# Sequence changes in an antibody Fv against a LytTR family DNA-binding domain

The target was the LytTR family transcriptional regulator DNA-binding domain-containing protein from Eubacteriales.

Target sequence: MVENNVESVRENDRYLEAIINRKKRTIPIASIEYVESRGRKIVLHLGCGEMTFYSKISEIEEKLVNNGFVRVHQSFMVRMADISKISRTAIKCGKIEVPVSRRYYGELRKILE

Starting Fv, with each chain numbered sequentially: VH: QVQLVQSGAEVKKPGSSVKVSCKASGYDFTSNSLHWVRQAPGQGLEWMGWIRPRFGTPQYNEKFKGRVTITADKSTSTAYMELSSLRSEDTAVYYCARVTDMTIYWGQGTTVTVSS VL: DIQMTQSPSSLSASVGDRVTITCKASQNNYGLVAWYQQKPGKAPKSLISSFGDLQSGVPSRFSGSGSGTDFTLTISSLQPEDFATYFCQQSYGRTLTFGQGTKVEIK

The predicted pose of the binder on its target:
């Protein structure tokens, strides 16, 4: 019998640090559904809520790639476990659909087979 | 100045529909989710649903599924909530609400009274 | 969906009293609970953000705390302008949910 509950809890406690409203905040990575970049800002989508801060998606990618996220577009990262459908132009994740760029499509196909 | 300005009060008969507007200003309308929350007299707050104006796809509280339609018009920075097949228990103040950094910023409310 | 159960539903208190209002989440919401004050005929007003920060113009007698799934709003010394209804809110997950509200009345 695999004893998963202690390890799962510790994985869910990993955090992303960001400056929001001039203070350093910690955001549990488990609470993030998908990531969007808009100009100089990152938007973390946490279900029906979101958090916004200045950063580059490449910096967020460095922190999230080993936490179940995959880059799907120059402006989007999604949680792999939530992906239900992929096409050449879009990916369906839970209740949303985000664009997929050509650069990322090939690797996404491999990950999802 | 961030503002959410809602349309005026309405008196409706049972069985009809109401469409409430919420005009946003002072921020990028597509940057945040926009929610509809109602409050019956003397009661608590009841979440009805939300939309991301950037994507145009709404999500609804199952209680209202089939009767509520939430839309957004990016060109006018205006969200709409339409509730059909009105009943007397739909009498309430209806709020639009901007959610940013997990905190709600409320419109002024729109009173809808359903009476025969 | 995460349910928020707020207690008490009402309380009577005197100016100067310490008031404590609690909300319990039905499951882990990662501590992301905000608090609002509502006076009759008005839209709710944000008191404490989901990050636990006092909102602009809110007196320091208001504070929020939480552990696990239990969250508390405290008014350290109740003032006449604090007689209102208070409620918690969380937005983690698919729904935006609220506590049922606590009416604070003058004794």
């Amino acid at each position: 019998m695999v004893e998963n509950n202690v390890e799962s809890v510790r994985e869910n406690d990993r955090y992303l640090e960001a400056i929001i409203n001039r203070k350093k905040r910690t955001i549990p990575i488990a609470s993030i559904e998908y990531v969007e970049s808009r100009g100089r800002k990152i938007v973390l989508h946490l279900g029906c809520g979101e958090m916004t801060f200045y950063s580059k998606i490449s910096e967020i990618e460095e922190k999230l790639v080993n936490n179940g996220f995959v880059r799907v577009h120059q402006s989007f990262m999604v949680r792999m476990a939530d992906i239900s459908k992929i096409s050449r132009t879009a990916i369906k994740c839970g209740k949303i659909e985000v664009p997929v760029s050509r650069r990322y499509y090939g690797e996404l196909r491999k990950i999802l087979e | 100045q961030v503002q959410l300005v809602q349309s005026g009060a309405e008196v409706k008969k049972p069985g009809s529909s109401v469409k409430v507007s919420c005009k946003a200003s002072g921020y990028d309308f597509t940057s945040n989710s926009l929610h509809w929350v109602r409050q019956a007299p003397g009661q608590g707050l009841e979440w009805m649903g939300w939309i991301r104006p950037r994507f145009g796809t709404p999500q609804y509280n199952e209680k209202f599924k089939g009767r509520v339609t939430i839309t957004a018009d990016k060109s006018t920075s205006t969200a709409y909530m339409e509730l059909s097949s009105l009943r007397s228990e739909d009498t309430a103040v209806y709020y639009c609400a901007r959610v940013t950094d997990m905190t709600i910023y409320w419109g002024q409310g729109t009173t809808v009274t359903v009476s025969s | 969906d995460i349910q928020m159960t707020q207690s008490p539903s009402s309380l009577s208190a005197s100016v100067g009293d310490r008031v404590t209002i609690t909300c319990k989440a039905s499951q882990n919401n990662y501590g992301l609970v905000a608090w609002y004050q509502q006076k009759p005929g008005k839209a709710p007003k944000s008191l404490i953000s989901s990050f636990g920060d006092l909102q602009s113009g809110v007196p320091s007698r208001f504070s929020g705390s939480g552990s696990g799934t239990d969250f508390t709003l405290t008014i350290s010394s109740l003032q006449p302008e604090d007689f209102a209804t208070y409620f918690c809110q969380q937005s983690y997950g698919r729904t935006l949910t609220f506590g049922q509200g606590t009416k604070v009345e003058i004794k």

All structures and changes in binding reported here were predicted, not measured.

## The CDR1 loops and CDR-L3

After VH S33M, VL L32Y and VL G93Y, the Fv was predicted to hold the target more loosely than its parent, the starting design. VH S33 had hydrogen-bonded to target C48 and E50, and VL G93 had made a backbone-to-backbone hydrogen bond with C48. In a shifted pose, VH M33 only packed against C48, and VL Y93 merely grazed the target's G47–C48 loop. VL Y32 traded packing on target M51 for contacts with T26 and P28, which apparently did not compensate.

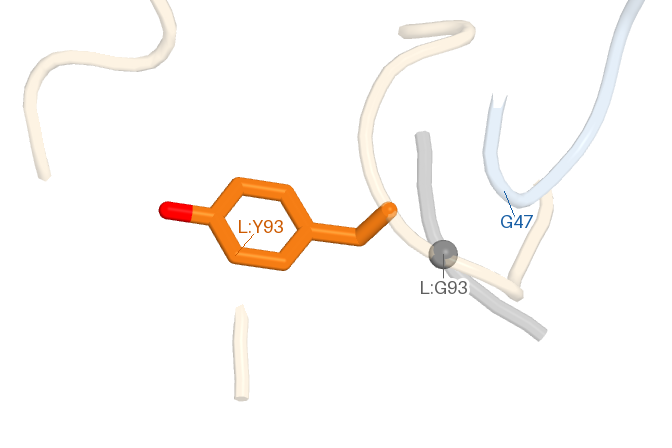
VL G93Y near target G47, with the old side chain in gray, the new one in orange and target residues in blue. In every panel, a dashed line is a polar contact in that particular model; a bond that most other predictions lack is treated as absent in the text.

Once VH T30E and VH N32Y were made in CDR-H1, the predicted interaction stayed about as strong as in the parent. VH position 30 only brushed target R38 as either residue. At VH 32, a hydrogen bond to target E50 gave way to hydrogen bonding and packing with T52, plausibly an even exchange. The parent was kept.

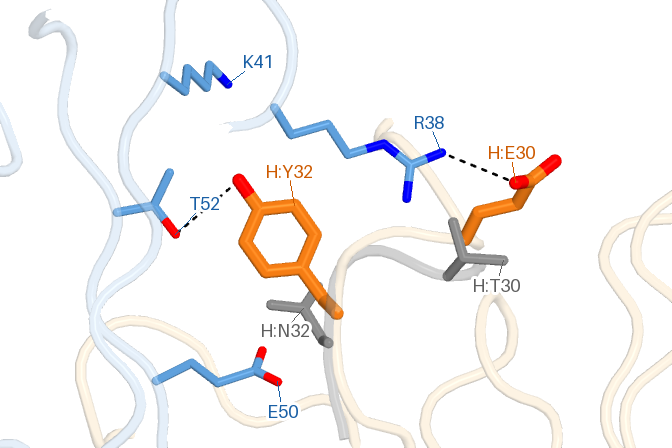
VH N32Y and VH T30E with target R38, K41, E50 and T52.

For VL Y30D with VL L96F, the computed effect on binding was unfavorable. VL Y30 had rested on target P28 and S31, a surface that the short, charged aspartate hardly reached. VL F96 packed against target C48 more fully than leucine had, but the pair was not retained.

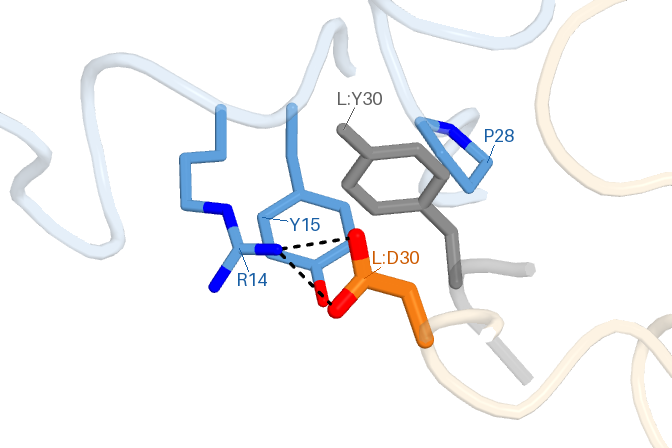
VL Y30D with target R14, Y15 and P28, the old Fv superimposed on the new pose.

## The CDR3 loops and their neighbors

VH M102I with VL G93A and VL L96M was likely a large setback. The mutant could not be placed on the target with confidence, so its contacts were unknown. In the parent, VH M102 lay against target L46 and G49–M51 and paired its backbone with E50, while VL G93 bonded to C48 and VL L96 lay near it. A branched isoleucine or an added methyl group may have fitted poorly there.

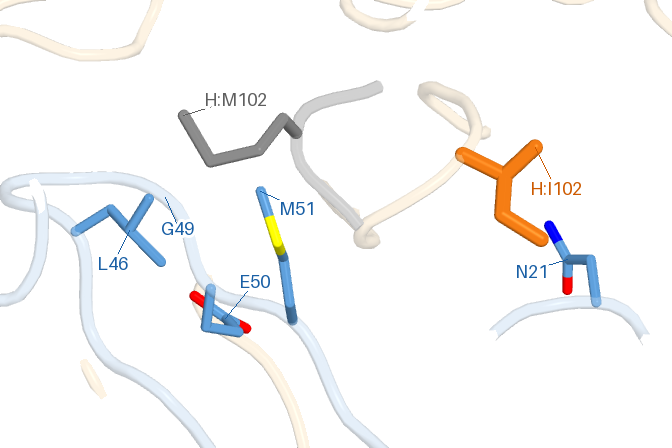
VH M102I with target N21, L46, G49, E50 and M51, the mutant superimposed on the parent's pose.

The mutant carrying VL Y30F and VL G93R was predicted to be a far looser binder, again without a reliable pose. Phenylalanine preserved the ring that had packed on target P28 and S31, whereas arginine put a long, charged side chain where glycine had approached the C48 backbone. The glycine change was therefore the more plausible cause, although it was not tested alone.

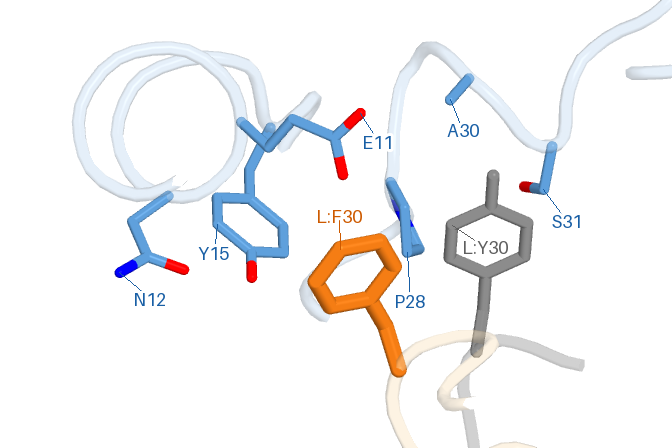
VL Y30F with target E11, N12, Y15, P28, A30 and S31.

## The CDR2 loops

After VH R52S, VL F51V and VL Y92L, the modelled Fv held on about as tightly as the parent. VH 52 lost its hydrogen bonds to target Y34, H45 and G47, and VL 51 lost its packing on I20, R25 and M51. VL L92 packed on target L46 instead of S31, and VH D101 gained packing on E50 and T52. The contacts did not readily explain why so much loss was tolerated. The parent remained unchanged.

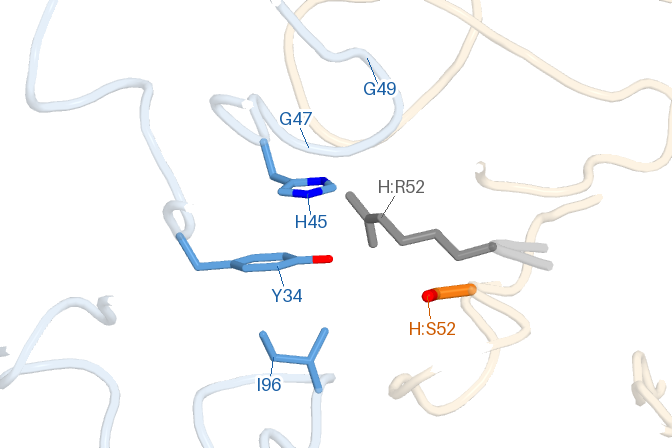
VH R52S with target Y34, H45, G47, G49 and I96.

Once VL S50D and VL G52N were introduced, the predicted interaction was strengthened. Neither CDR-L2 position had made a lasting contact before. Both now hydrogen-bonded to target K23, VL D50 through a backbone bond and VL N52 with additional packing. Acidic and polar groups probably suited this basic patch, where VL D53 had already paired with target K23 and R25. Despite lost bonds from VH H35 to target C48 and from VH D101 to E50, this mutant became the parent.

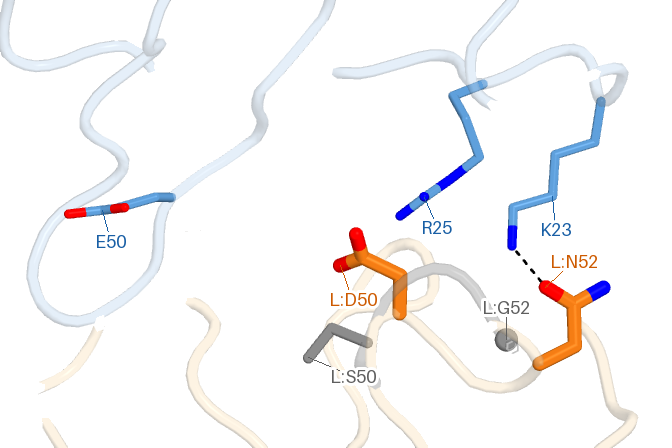
VL S50D and VL G52N with target K23, R25 and E50, the old Fv superimposed on the new pose.

## VH and VL around the target's G47–E50 segment

For VH S33H with VH D101N, the computed verdict was favorable. In the parent, VH S33 had no stable contact and VH D101 only packed on target T52. The pose shifted, and VH H33 lay along target G47–G49, hydrogen-bonding to the G47 backbone and to E50. VH N101 bonded to target R25, E50 and T52 and packed on I20, while VH H35 regained its bond to C48. The histidine ring seemed to fit this glycine-rich turn, and removing a negative charge near target E50 may also have helped. Both changes were carried forward.

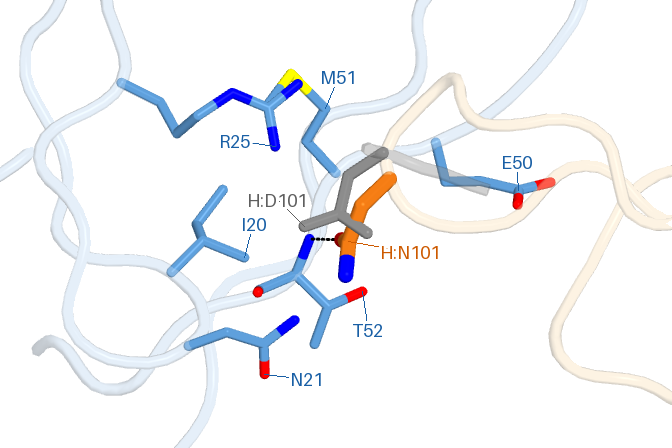
VH D101N with target I20, N21, R25, E50, M51 and T52, the old Fv superimposed on the new pose.

VH H33R with VL L32V was predicted to be a major setback. The arginine formed salt bridges with target E33 and E50 but, unlike histidine, did not pack on G47 or G49. The smaller VL V32 left target P28 and only grazed M51. The pose moved and VH R52 lost its bond to target Y34, suggesting that the new charge pairs came at the expense of overall fit.

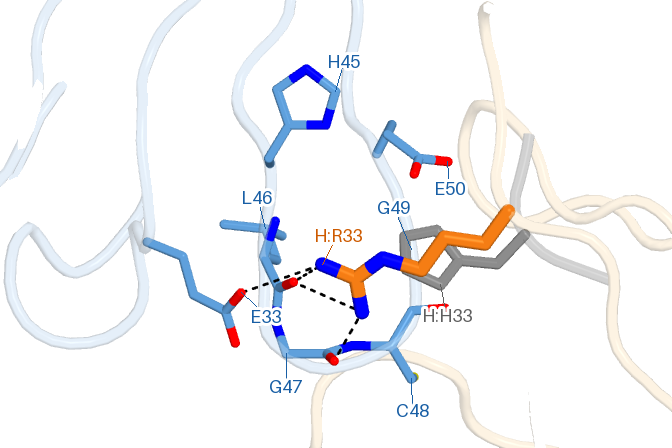
VH H33R with target E33, H45 and L46 through E50.

Combining VL Y30H and VL R94S gave a much looser binder than the parent in the model. VL H30 kept the packing on target P28, lost that on A30 and added a backbone bond to R25. VL R94 had formed a salt bridge with target E33 and packed on K95, whereas serine barely reached C48. The pose shifted, and VH H33 lost its bond to target G47. Removing the arginine may thus have released an anchor.

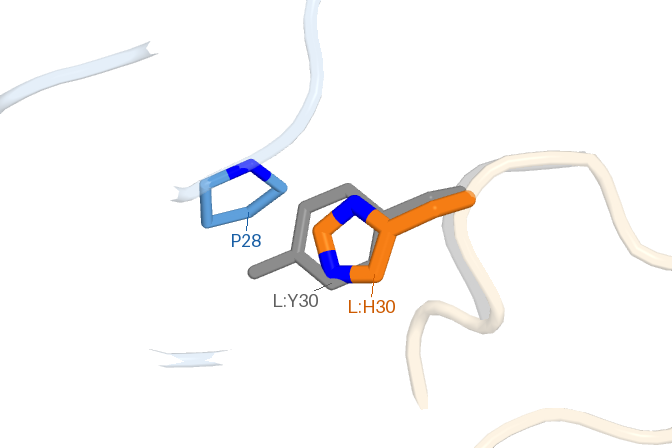
VL Y30H with target P28, the old Fv superimposed on the new pose.

## CDR-H2 and the VL contacts near the target's N-terminus

After VH R52K, VH F55Y and VL Y30H, the Fv was expected to grip the target more tightly than the parent did. VH K52 preserved the hydrogen bond to target Y34. VH F55 had only skimmed Y34, but tyrosine, with its added hydroxyl, bonded to target E36. VL H30 kept the packing on target P28 and A30 and added bonds to D13 and, through a backbone contact, R10. Its success in this combination pointed to VL R94S as the likelier culprit in the preceding mutant. All three changes entered the parent.

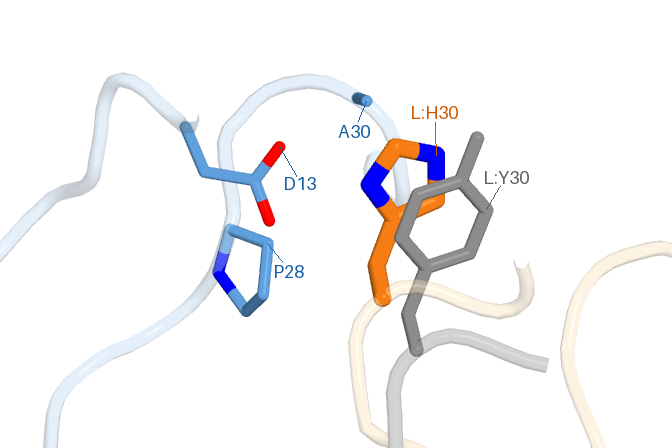
VL Y30H with target D13, P28 and A30.

Once VL G31E and VL D50S were made, the predicted interaction was undermined. VL D50 had by now formed a salt bridge with target R10, and serine made no lasting contact in its place. VL 31 stayed marginal, grazing target Y15 instead of V9 and R10. VL H30 also lost its bond to R10 and VL F51 its packing on target V6, so the aspartate may have helped hold the target's N-terminal region against VL.

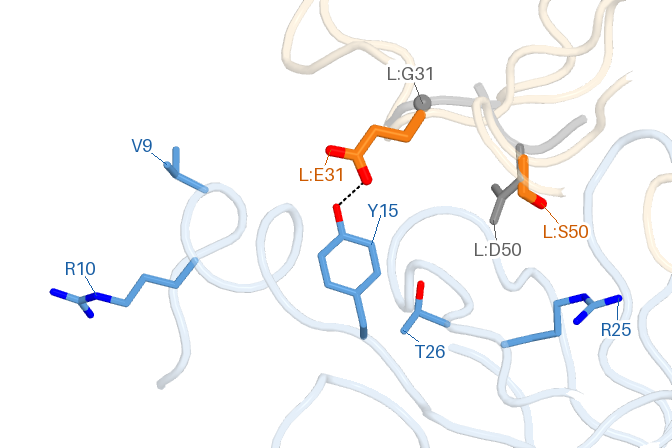
VL D50S and VL G31E with target V9, R10, Y15, R25 and T26.

## CDR-H1 and the light-chain loops

For VH H33R, VH N101D and VL N52G, the computed result was strongly unfavorable. Arginine again paired with target E33 and E50 in a displaced pose, without histidine's packing on G47, C48 and E50. VH D101 kept the bonds to target E50 and T52 but left I20, and VL G52 lost the contact with V6. VH W50 also came away from target C48, consistent with a poorer fit around that loop.

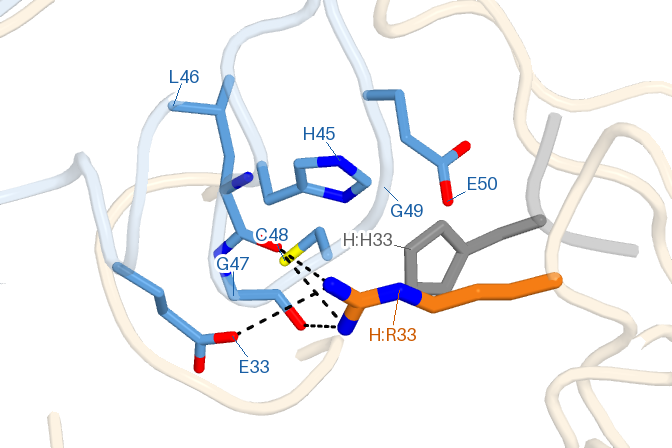
VH H33R with target E33, H45 and L46 through E50.

VH S31H with VL G93S was likely a setback. VH 31 went from slight contact to hydrogen bonding and packing with target R38, which also gained a salt bridge from VH D28. However, VL S93 lacked glycine's backbone bond to target C48, and VH W50 no longer packed there. The losses at the center of the interface seemed to outweigh the gains at its edge.

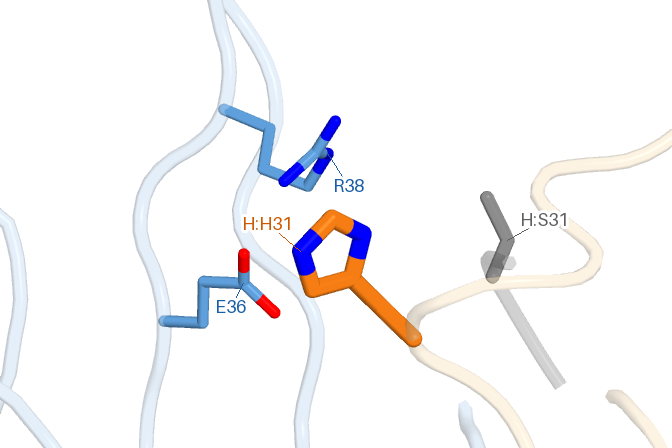
VH S31H with target E36 and R38, the old Fv superimposed on the new pose.

The mutant with VH H33K and VH N101D was modelled as a far weaker binder than the parent. Lysine bonded to target G47, packed on C48 and formed a salt bridge with E50, but covered less of the turn than histidine. VH D101 lost the backbone pairing with target E50 and the packing on I20, and the pose shifted. As with arginine, a salt bridge did not appear to replace the ring's fit, although the aspartate may have shared the blame.

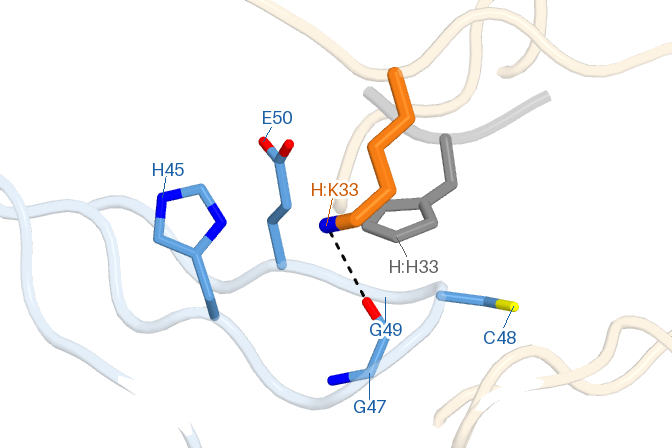
VH H33K with target H45, G47, C48, G49 and E50.

After VL G31E and VL G93S, the Fv was predicted to hold on much more loosely. VL E31 made no stable contact, losing even glycine's slight approach to target V9 and R10, and VL S93 again lacked the backbone bond to C48. In the altered pose, VL H30 exchanged its bonds to target R10 and D13 for contact with Y15. Both glycines may have allowed a close approach that side chains hindered.

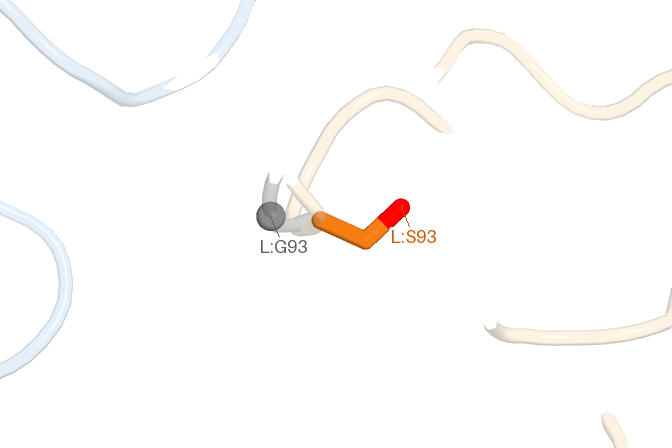
VL G93S with no target residue close enough to be drawn, the old Fv superimposed on the new pose.

Once VH H35L, VL H30N and VL N52Q were made, the predicted interaction was severely weakened, and no dependable pose emerged. In the parent, VH H35 had hydrogen-bonded to the target C48 backbone, which a leucine side chain cannot do. VL H30 had engaged target R10, D13, P28 and A30, and VL N52 had packed on V6. The effects of the three changes could not be separated.

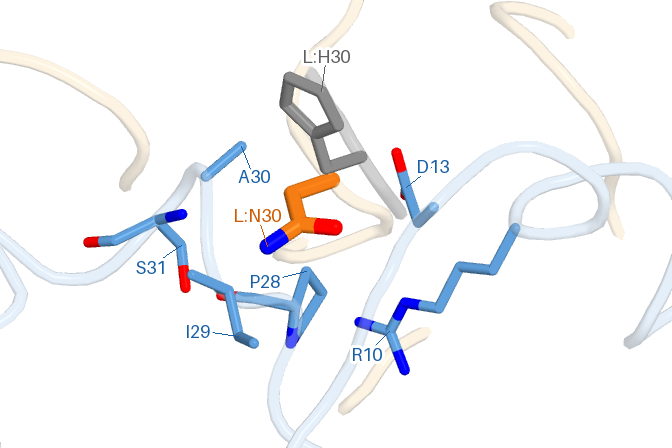
VL H30N with target R10, D13, P28, I29, A30 and S31, the mutant superimposed on the parent's pose.

## The complete interface

The best design carried VH S33H, R52K, F55Y and D101N with VL Y30H, S50D and G52N. It was predicted to bind far better than the starting Fv, with a confidently modelled interface.

Final Fv: VH: QVQLVQSGAEVKKPGSSVKVSCKASGYDFTSNHLHWVRQAPGQGLEWMGWIKPRYGTPQYNEKFKGRVTITADKSTSTAYMELSSLRSEDTAVYYCARVTNMTIYWGQGTTVTVSS VL: DIQMTQSPSSLSASVGDRVTITCKASQNNHGLVAWYQQKPGKAPKSLISDFNDLQSGVPSRFSGSGSGTDFTLTISSLQPEDFATYFCQQSYGRTLTFGQGTKVEIK

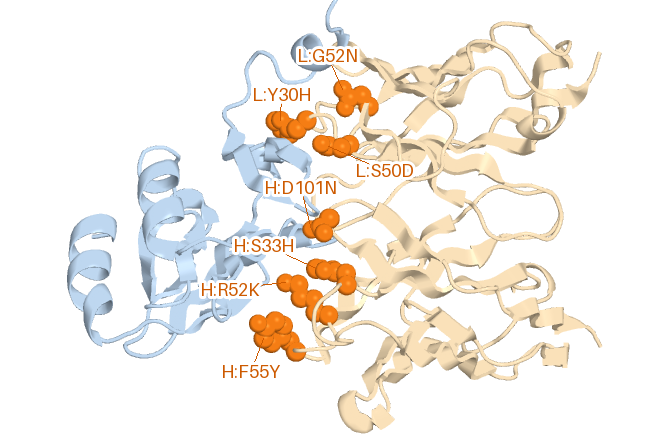
The whole final complex, with the target in pale blue, the Fv in pale orange and side chains that differ from the start as orange spheres.

The predictions favored a close fit around the target's L46–T52 stretch, with C48 at its center. This called for histidines at VH 33 and 35 to combine packing with hydrogen bonds, an aromatic ring at VH 50, a neutral amide at VH 101, methionine at VH 102 and glycine at VL 93.

Around that core, the favored Fv offered acidic residues at VL 50 and 53 to target R10, K23 and R25, and arginine at VL 94 to E33. A polar ring at VL 30 spanned target D13, P28 and A30, and VL F51 and N52 packed on the N-terminal helix. Hydrogen-bond donors at VH 52 and 55 met target Y34 and E36, though VH 52 appeared less critical.

The predictions argued against replacing the glycines at VL 93 and 31, placing long, flexible side chains at VH 33, or removing the charges at VL 50 and 94. Because every mutant combined changes, these preferences were inferred, and they were best supported at VL 93 and VH 33, where the pattern recurred with different residues.